Scientist: The target is an ABM domain-containing protein: MSPQSMLTSPQHPRRTTMVISHGTLSASAEHAAHLRQLLVHIAQATRQEDGCLLYLVSEDLSQPGHFLITEHWDNLGAMHTHLALPGVTQAIDALKHLNVTDLKITAYEAGEAINIMG

The starting minibinder is: PSEEKREEGLAYWKRDKAKLYQKLLVALFKEDEESPESEWDKIFPKYEKLLEEGLAAIRKRAEEIAAQ

Here is the predicted structure of the unmutated complex.
Amino acid sequence: MSPQSMLTSPQHPRRTTMVISHGTLSASAEHAAHLRQLLVHIAQATRQEDGCLLYLVSEDLSQPGHFLITEHWDNLGAMHTHLALPGVTQAIDALKHLNVTDLKITAYEAGEAINIMG
Amino acid sequence: PSEEKREEGLAYWKRDKAKLYQKLLVALFKEDEESPESEWDKIFPKYEKLLEEGLAAIRKRAEEIAAQ
């Protein structure tokens, strides 16, 4: 049996929390150049969205055709709004046509930023 | 120009810029899916130019609003 106050307190955050996410995806050598161009345009458009703090697309230097997407969002709601946009639906369709079947995105609620270097 | 109109122009710029990017992204992906690989060198520069032209028009309108 759990008291009302215990259930309410731990499950009721008092402010929005920034979200950090990492995506991974890859394309064969045949499709990699095309995917790079599409990813540039996805990033350009996404950076204009309300609540998008950072959207970077990177390619693994040791694995050509393997890409990382690094995203920072003001809050989880902003990320959900982004995922509902028609542009994201079209992007997913384009990935299927490039035989990209390994897209995975994982998001984490970020704690307070800690300055390590810089 | 009043502070109210400057704020209105900025809000217009931010909103319509985001709309333009999204509209062109959807159109780009649709044309890309419908086109053979040999056309890709034409498709991406076309949309980059359309974006530049659209941003210029939106900026001009935002400046007109801010100057009212």

All structures and binding outcomes here are computed rather than measured.

Should I prioritize the binder substitutions Glu33Met/Ala57Lys?

Colleague: Yes, predicted binding rises, making this the incumbent. Met33 gives up glutamate's hydrogen bond to the target's Ala94 backbone but still touches Ala94 and His97, and adds Asp93. Removing a negative charge near that aspartate may help. Binder position 57 makes no steady contact either way, though neither substitution is tested alone.

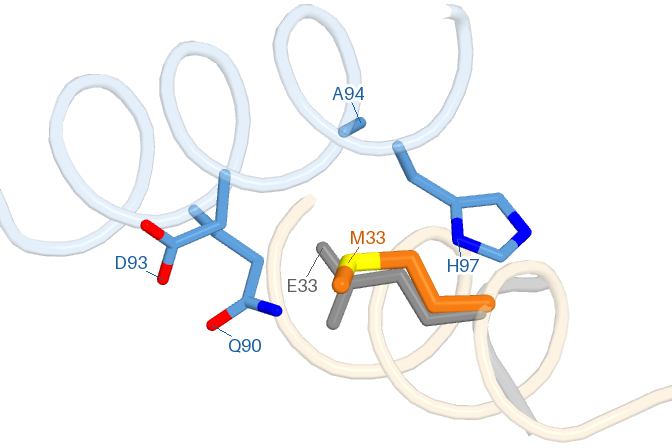
Glu33Met, with the old side chain gray, the new orange, and target Gln90, Asp93, Ala94 and His97 blue. In every panel, a dashed line is a polar contact in that particular model; a bond that most other predictions lack is treated as absent in the text.

Scientist: What is the expected effect of Asp32Leu?

Colleague: It is expected to enhance binding, and it carries forward. Aspartate's hydrogen bond to target His34 goes, and leucine only grazes target Leu38. The benefit may be indirect, since binder Glu37 now hydrogen-bonds to target His31 and His34.

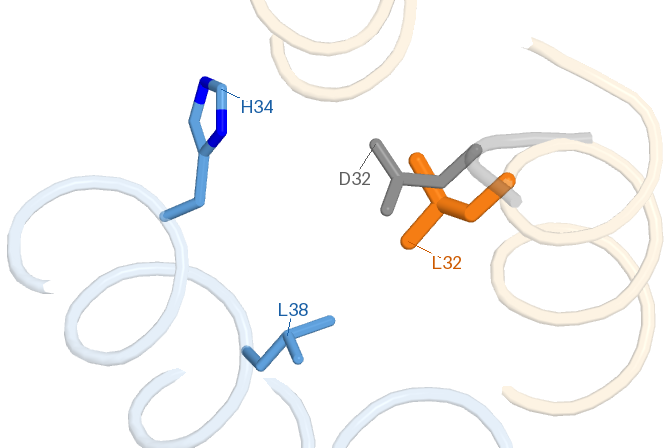
Asp32Leu beside target His34 and Leu38.

Scientist: Is Leu28Ser tighter, looser or the same?

Colleague: About the same in the predictions, so Leu28 stays. Serine loses the contact with target His41, but binder Phe29 picks up that histidine, perhaps compensating.

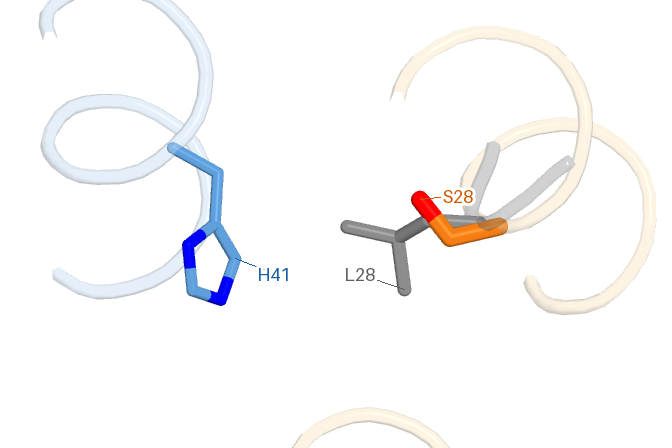
Leu28Ser beside target His41.

Scientist: If we introduce Leu25Phe/Leu28Met, should the binder improve?

Colleague: No, expect a decline. Phe25 keeps target His41 and Ala45 and adds Ile42 and Gly87, while Met28 stays against His41. Binder Gln22 loses its hydrogen bond to target Glu49, but it also does so with Leu28Ser, so the contacts offer no clear explanation.

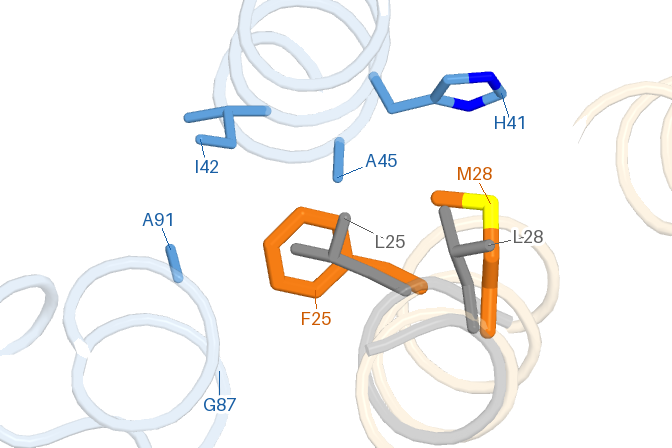
Leu25Phe/Leu28Met with target His41, Ile42, Ala45 and Gly87.

Scientist: Is Trp40Asn stronger than the incumbent?

Colleague: No, it is predicted to be far weaker. Trp40, on the binder's second helix, spans target His34, Leu38, His97 and Leu98. Asparagine retains only His34, and its new hydrogen bond there apparently cannot replace the broad ring's packing.

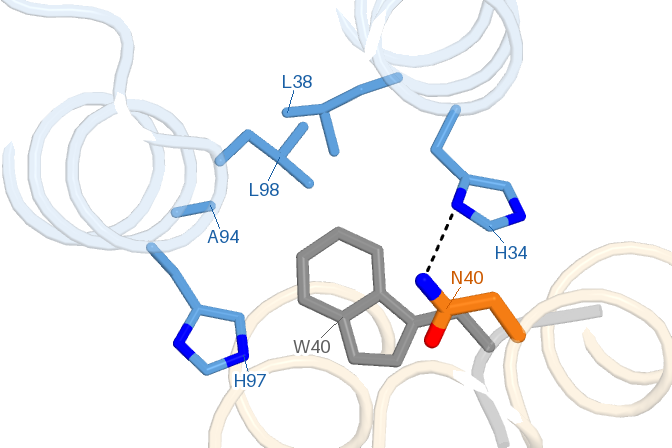
Trp40Asn among target His34, Leu38, His97 and Leu98.

Scientist: Is Tyr21Ala/Met33Leu/Trp40Met a stronger binder?

Colleague: No, modelled binding is much weaker. Each position sheds a target contact: Ala21 loses Gln44, Leu33 loses Ala94, and Met40 loses Leu38. Removing two large aromatics probably reduces the buried surface, but their separate costs are unknown.

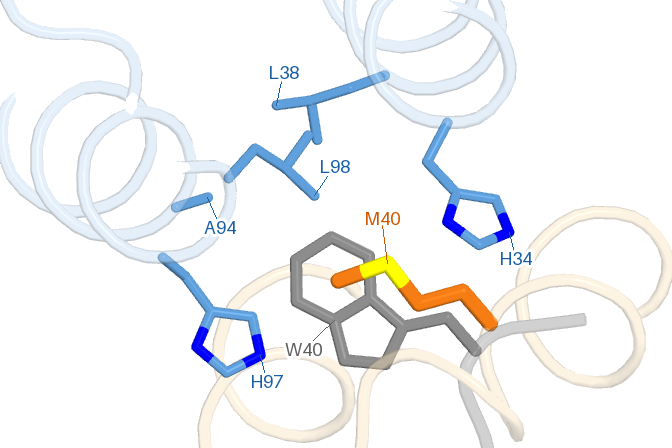
Trp40Met among target His34, Leu38, His97 and Leu98.

Scientist: Should I prioritize Leu28Phe?

Colleague: No, predicted binding falls. The ring keeps target His41 and reaches Leu38, but binder Phe44 and Glu48 both lose hold of His41. Since serine is tolerated here, the likely trouble is extra bulk displacing neighbours.

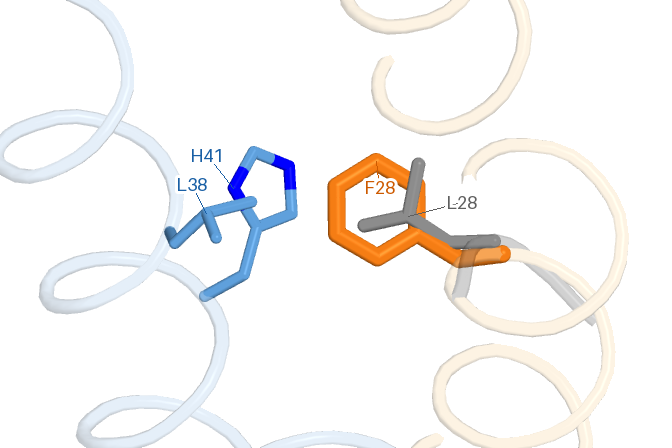
Leu28Phe beside target Leu38 and His41.

Scientist: What effect should I expect from Phe29Trp/Leu32Gln?

Colleague: Expect greatly diminished binding. Trp29 retains target Leu38, Ile42, Gln90 and Ala91 and adds Gly87, while Gln32, like leucine, just brushes Leu38. Binder Val26 loses target Gln90, and binder Trp40 loses target Leu38. The larger ring, the added polarity or both could be responsible.

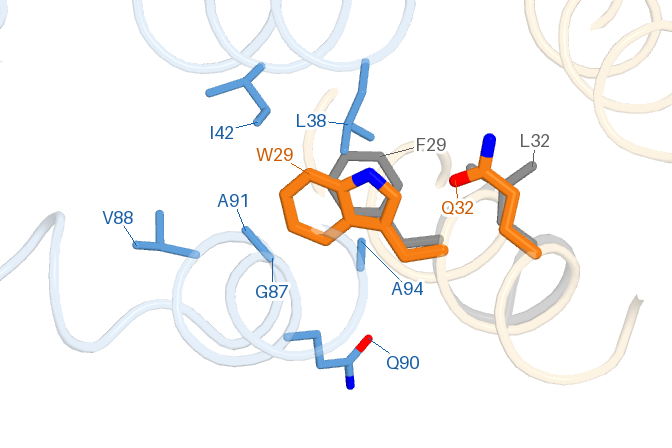
Phe29Trp/Leu32Gln with target Leu38, Ile42, Gln90 and Ala91.

Scientist: What is the verdict on Gln22Phe/Val26Asp/Met33Leu?

Colleague: Tighter, by prediction, and this becomes the incumbent. Phe22 trades a hydrogen bond to target Glu49 for packing against Gln48 and Glu49. Asp26 hydrogen-bonds to target Gln90, where valine rested against Pro86 and Gln90. Leu33 exchanges target His97 for Gln90, keeping Asp93 and Ala94. Binder Phe29 also gains target Gly87 and Ala94, suggesting a snugger fit, though no single substitution can take the credit.

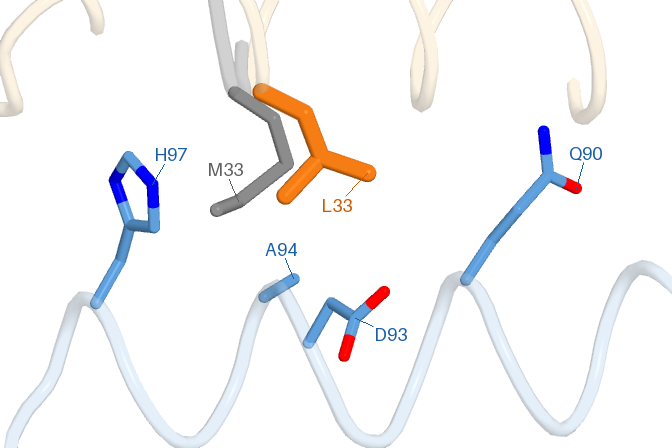
Met33Leu with target Gln90, Asp93, Ala94 and His97.

Scientist: Would Ala18Leu/Leu25Met/Trp40Glu improve the binder?

Colleague: No, expect a steep decline, with no reliable bound structure. In the incumbent, Ala18 meets target Gln48, Leu25 meets His41, Ile42 and Ala45, and Trp40 covers His34, Ala94, His97 and Leu98. Putting a charge on that last, partly nonpolar patch is one plausible cause.

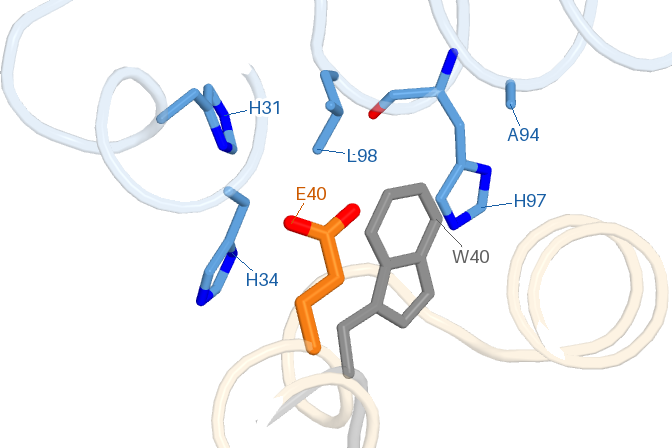
Trp40Glu among target His34, Ala94, His97 and Leu98.

Scientist: Does Phe44Gln bind more strongly than the incumbent?

Colleague: No, computed binding is far weaker. Phenylalanine lies along a target helix, across His34, Gln37, Leu38 and His41. Glutamine hydrogen-bonds to Gln37 and His41 but abandons His34 and Leu38, suggesting that nonpolar coverage matters more here.

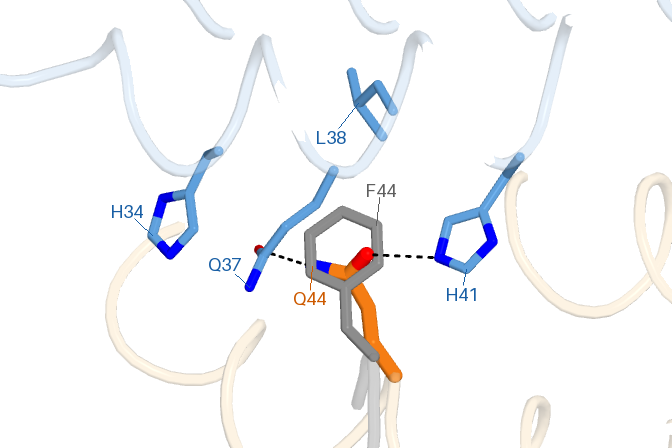
Phe44Gln against target His34, Gln37, Leu38 and His41.

Scientist: Is the Leu25Tyr/Phe29Trp variant stronger?

Colleague: No, it is predicted to be much weaker. Tyr25 leaves target Ile42 and hydrogen-bonds to Gln44, while Trp29 gains target His41 and loses Ala94. Binder Asp26 also loses its bond to target Gln90. Two enlarged side chains a helical turn apart may crowd the interface.

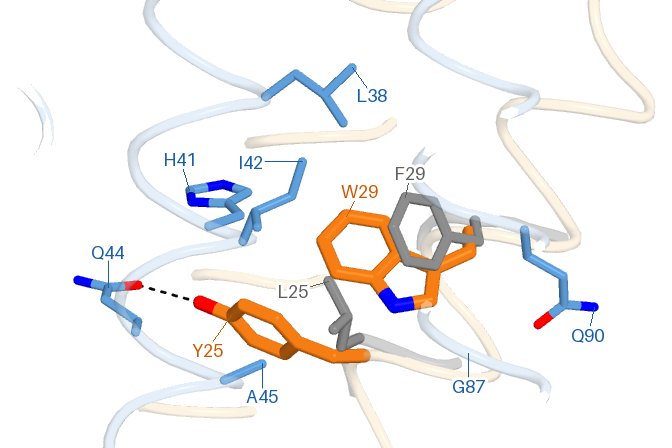
Leu25Tyr/Phe29Trp with target Leu38, His41, Ile42 and Gln44.

Scientist: Does Leu25Asp/Leu28Asp deserve priority?

Colleague: No, predicted binding falls sharply, and the binder cannot be placed with confidence. Both leucines touched target His41, with Leu25 also covering Ile42 and Ala45. Burying carboxylates there probably costs too much, because they must shed their water.

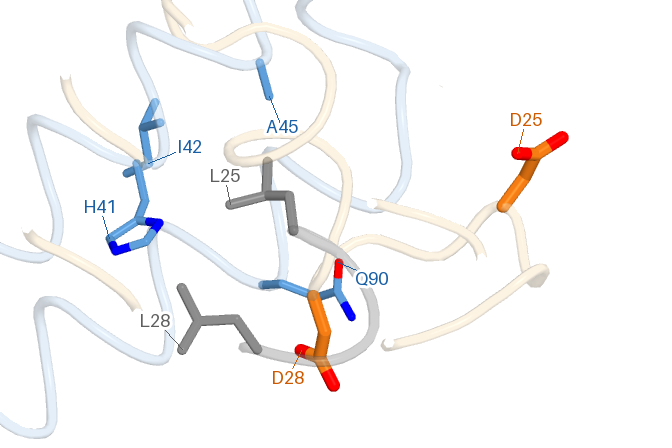
Leu25Asp/Leu28Asp laid onto the incumbent's pose, near target His41, Ile42 and Ala45.

Scientist: What is Phe44Thr expected to do?

Colleague: It is expected to diminish binding. Threonine keeps target His41 but loses His34, Gln37 and Leu38, and seems too short to cover that stretch. The contacts do not explain why it fares less badly than glutamine.

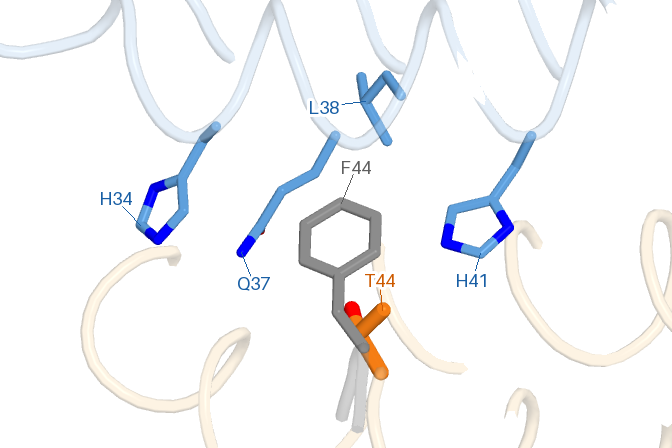
Phe44Thr against target His34, Gln37, Leu38 and His41.

Scientist: Is Phe29Arg/Phe44Asn tighter, looser or the same?

Colleague: Far looser in the predictions, with no dependable arrangement of the complex. Both rings rested on target Leu38, and Phe29 also covered Ile42, Ala91 and Ala94. Charged and polar replacements presumably suit this hydrophobic surface poorly.

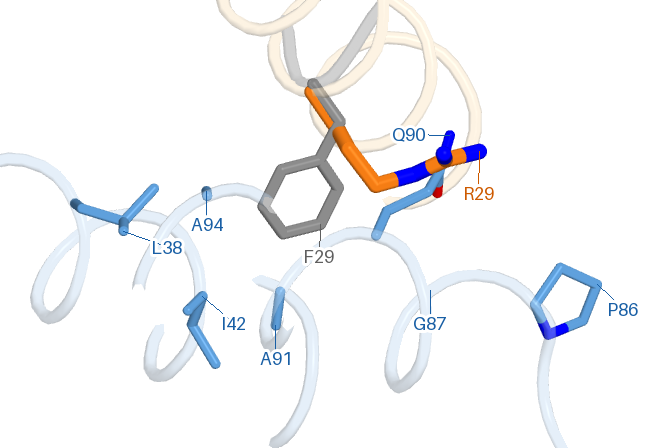
Phe29Arg laid onto the incumbent's pose, near target Leu38, Ile42, Ala91 and Ala94.

Scientist: If we introduce Phe29Met, should we expect improvement?

Colleague: No, expect no meaningful change, so Phe29 stays. Methionine holds target Leu38, Gln90 and Ala91 while releasing Ile42, Gly87 and Ala94. A flexible nonpolar chain apparently fills enough of the space. Binder Asp26 switches its hydrogen bond from target Gln90 to the Gly87 backbone.

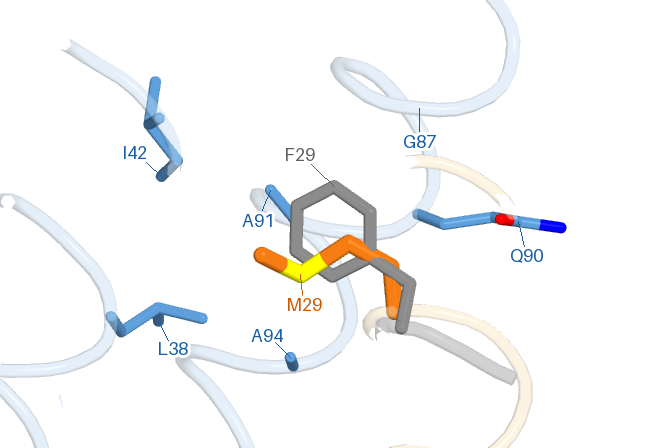
Phe29Met among target Leu38, Ile42, Gln90 and Ala91.

Scientist: Is Phe44Trp stronger than the incumbent?

Colleague: No, it is modelled as far weaker. Tryptophan keeps target Gln37, Leu38 and His41 and hydrogen-bonds to Gln37, but loses His34. Binder Phe29 also loses target Gly87 and Ala94. Being aromatic seems insufficient without phenylalanine's size and shape.

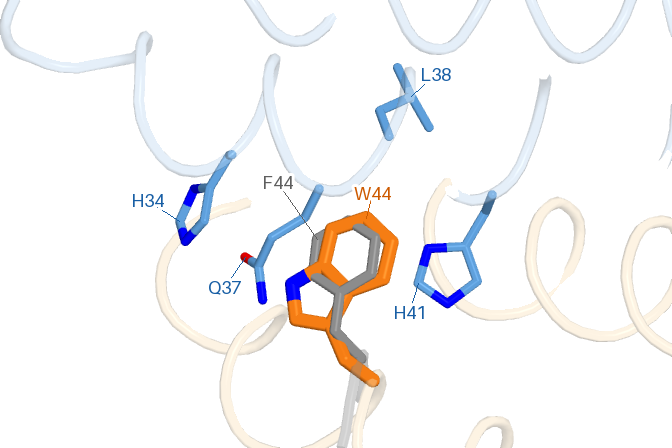
Phe44Trp against target His34, Gln37, Leu38 and His41.

Scientist: Is Phe29Leu/Asp41Tyr/Glu48Tyr a stronger binder?

Colleague: No, predicted binding is much weaker. Leu29 retains only target Gln90 and Ala91, and Tyr41 forfeits aspartate's hydrogen bond to target His34. Tyr48 settles against target Gln37 and His41, which glutamate only skimmed, but that apparently fails to offset the losses.

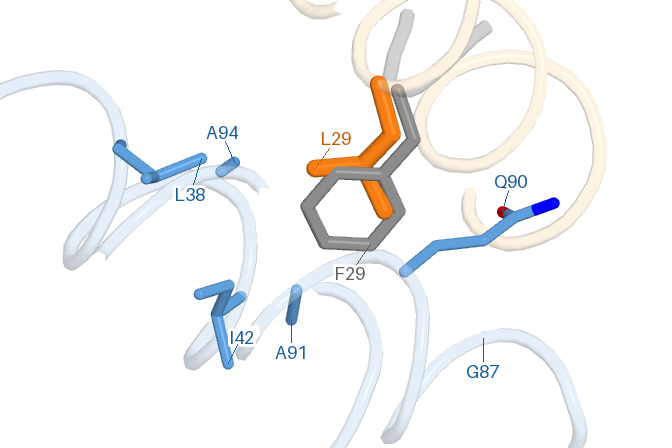
Phe29Leu among target Leu38, Ile42, Gln90 and Ala91.

Scientist: Should I prioritize Leu32Phe?

Colleague: There is no particular reason to, as predicted binding is about unchanged, and Leu32 stays. Leucine hardly reaches target Leu38 and His97, whereas Phe32 lies against Ala94, His97 and Leu98, with a backbone hydrogen bond to His97. Binder Glu37 loses its hold on target His34, possibly cancelling the gain.

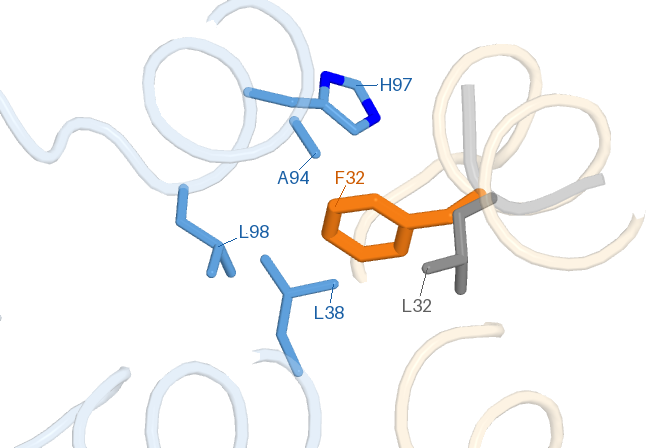
Leu32Phe with target Leu38, Ala94, His97 and Leu98.

Scientist: Which design is best overall?

Colleague: The one carrying Gln22Phe/Val26Asp/Asp32Leu/Glu33Leu/Ala57Lys, which has a confidently modelled interface and is predicted to bind far better than the start: PSEEKREEGLAYWKRDKAKLYFKLLDALFKELLESPESEWDKIFPKYEKLLEEGLAKIRKRAEEIAAQ

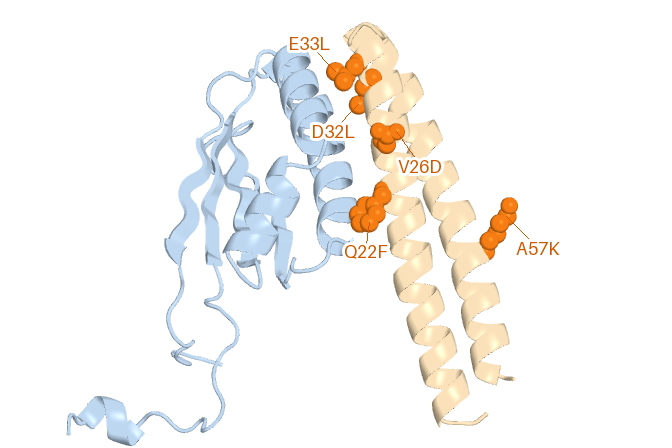
The final complex, with the target pale blue, the binder pale orange and side chains changed from the start as orange spheres.

Scientist: What does this target want from a binder?

Colleague: The predictions favor a hydrophobic core of binder Leu25, Phe29, Trp40 and Phe44, covering the target helices that bear Leu38 and Ala94. Position 44 prefers phenylalanine to every alternative tried, and position 40 does best with tryptophan's broad ring. Position 29 accepts phenylalanine or methionine. Leucine looks best at 25, although it is only ever replaced alongside other substitutions.

Around that core, binder position 32 favors leucine or phenylalanine over aspartate, and 28 tolerates serine but suffers with phenylalanine. Phe22, Asp26 and Leu33 help as a set. Acidic side chains fit where they have polar partners: binder Asp26 with target Gln90, and binder Glu37 and Asp41 with target His34. The predictions argue against putting charges in the core, enlarging its residues, or trading its packing for hydrogen bonds.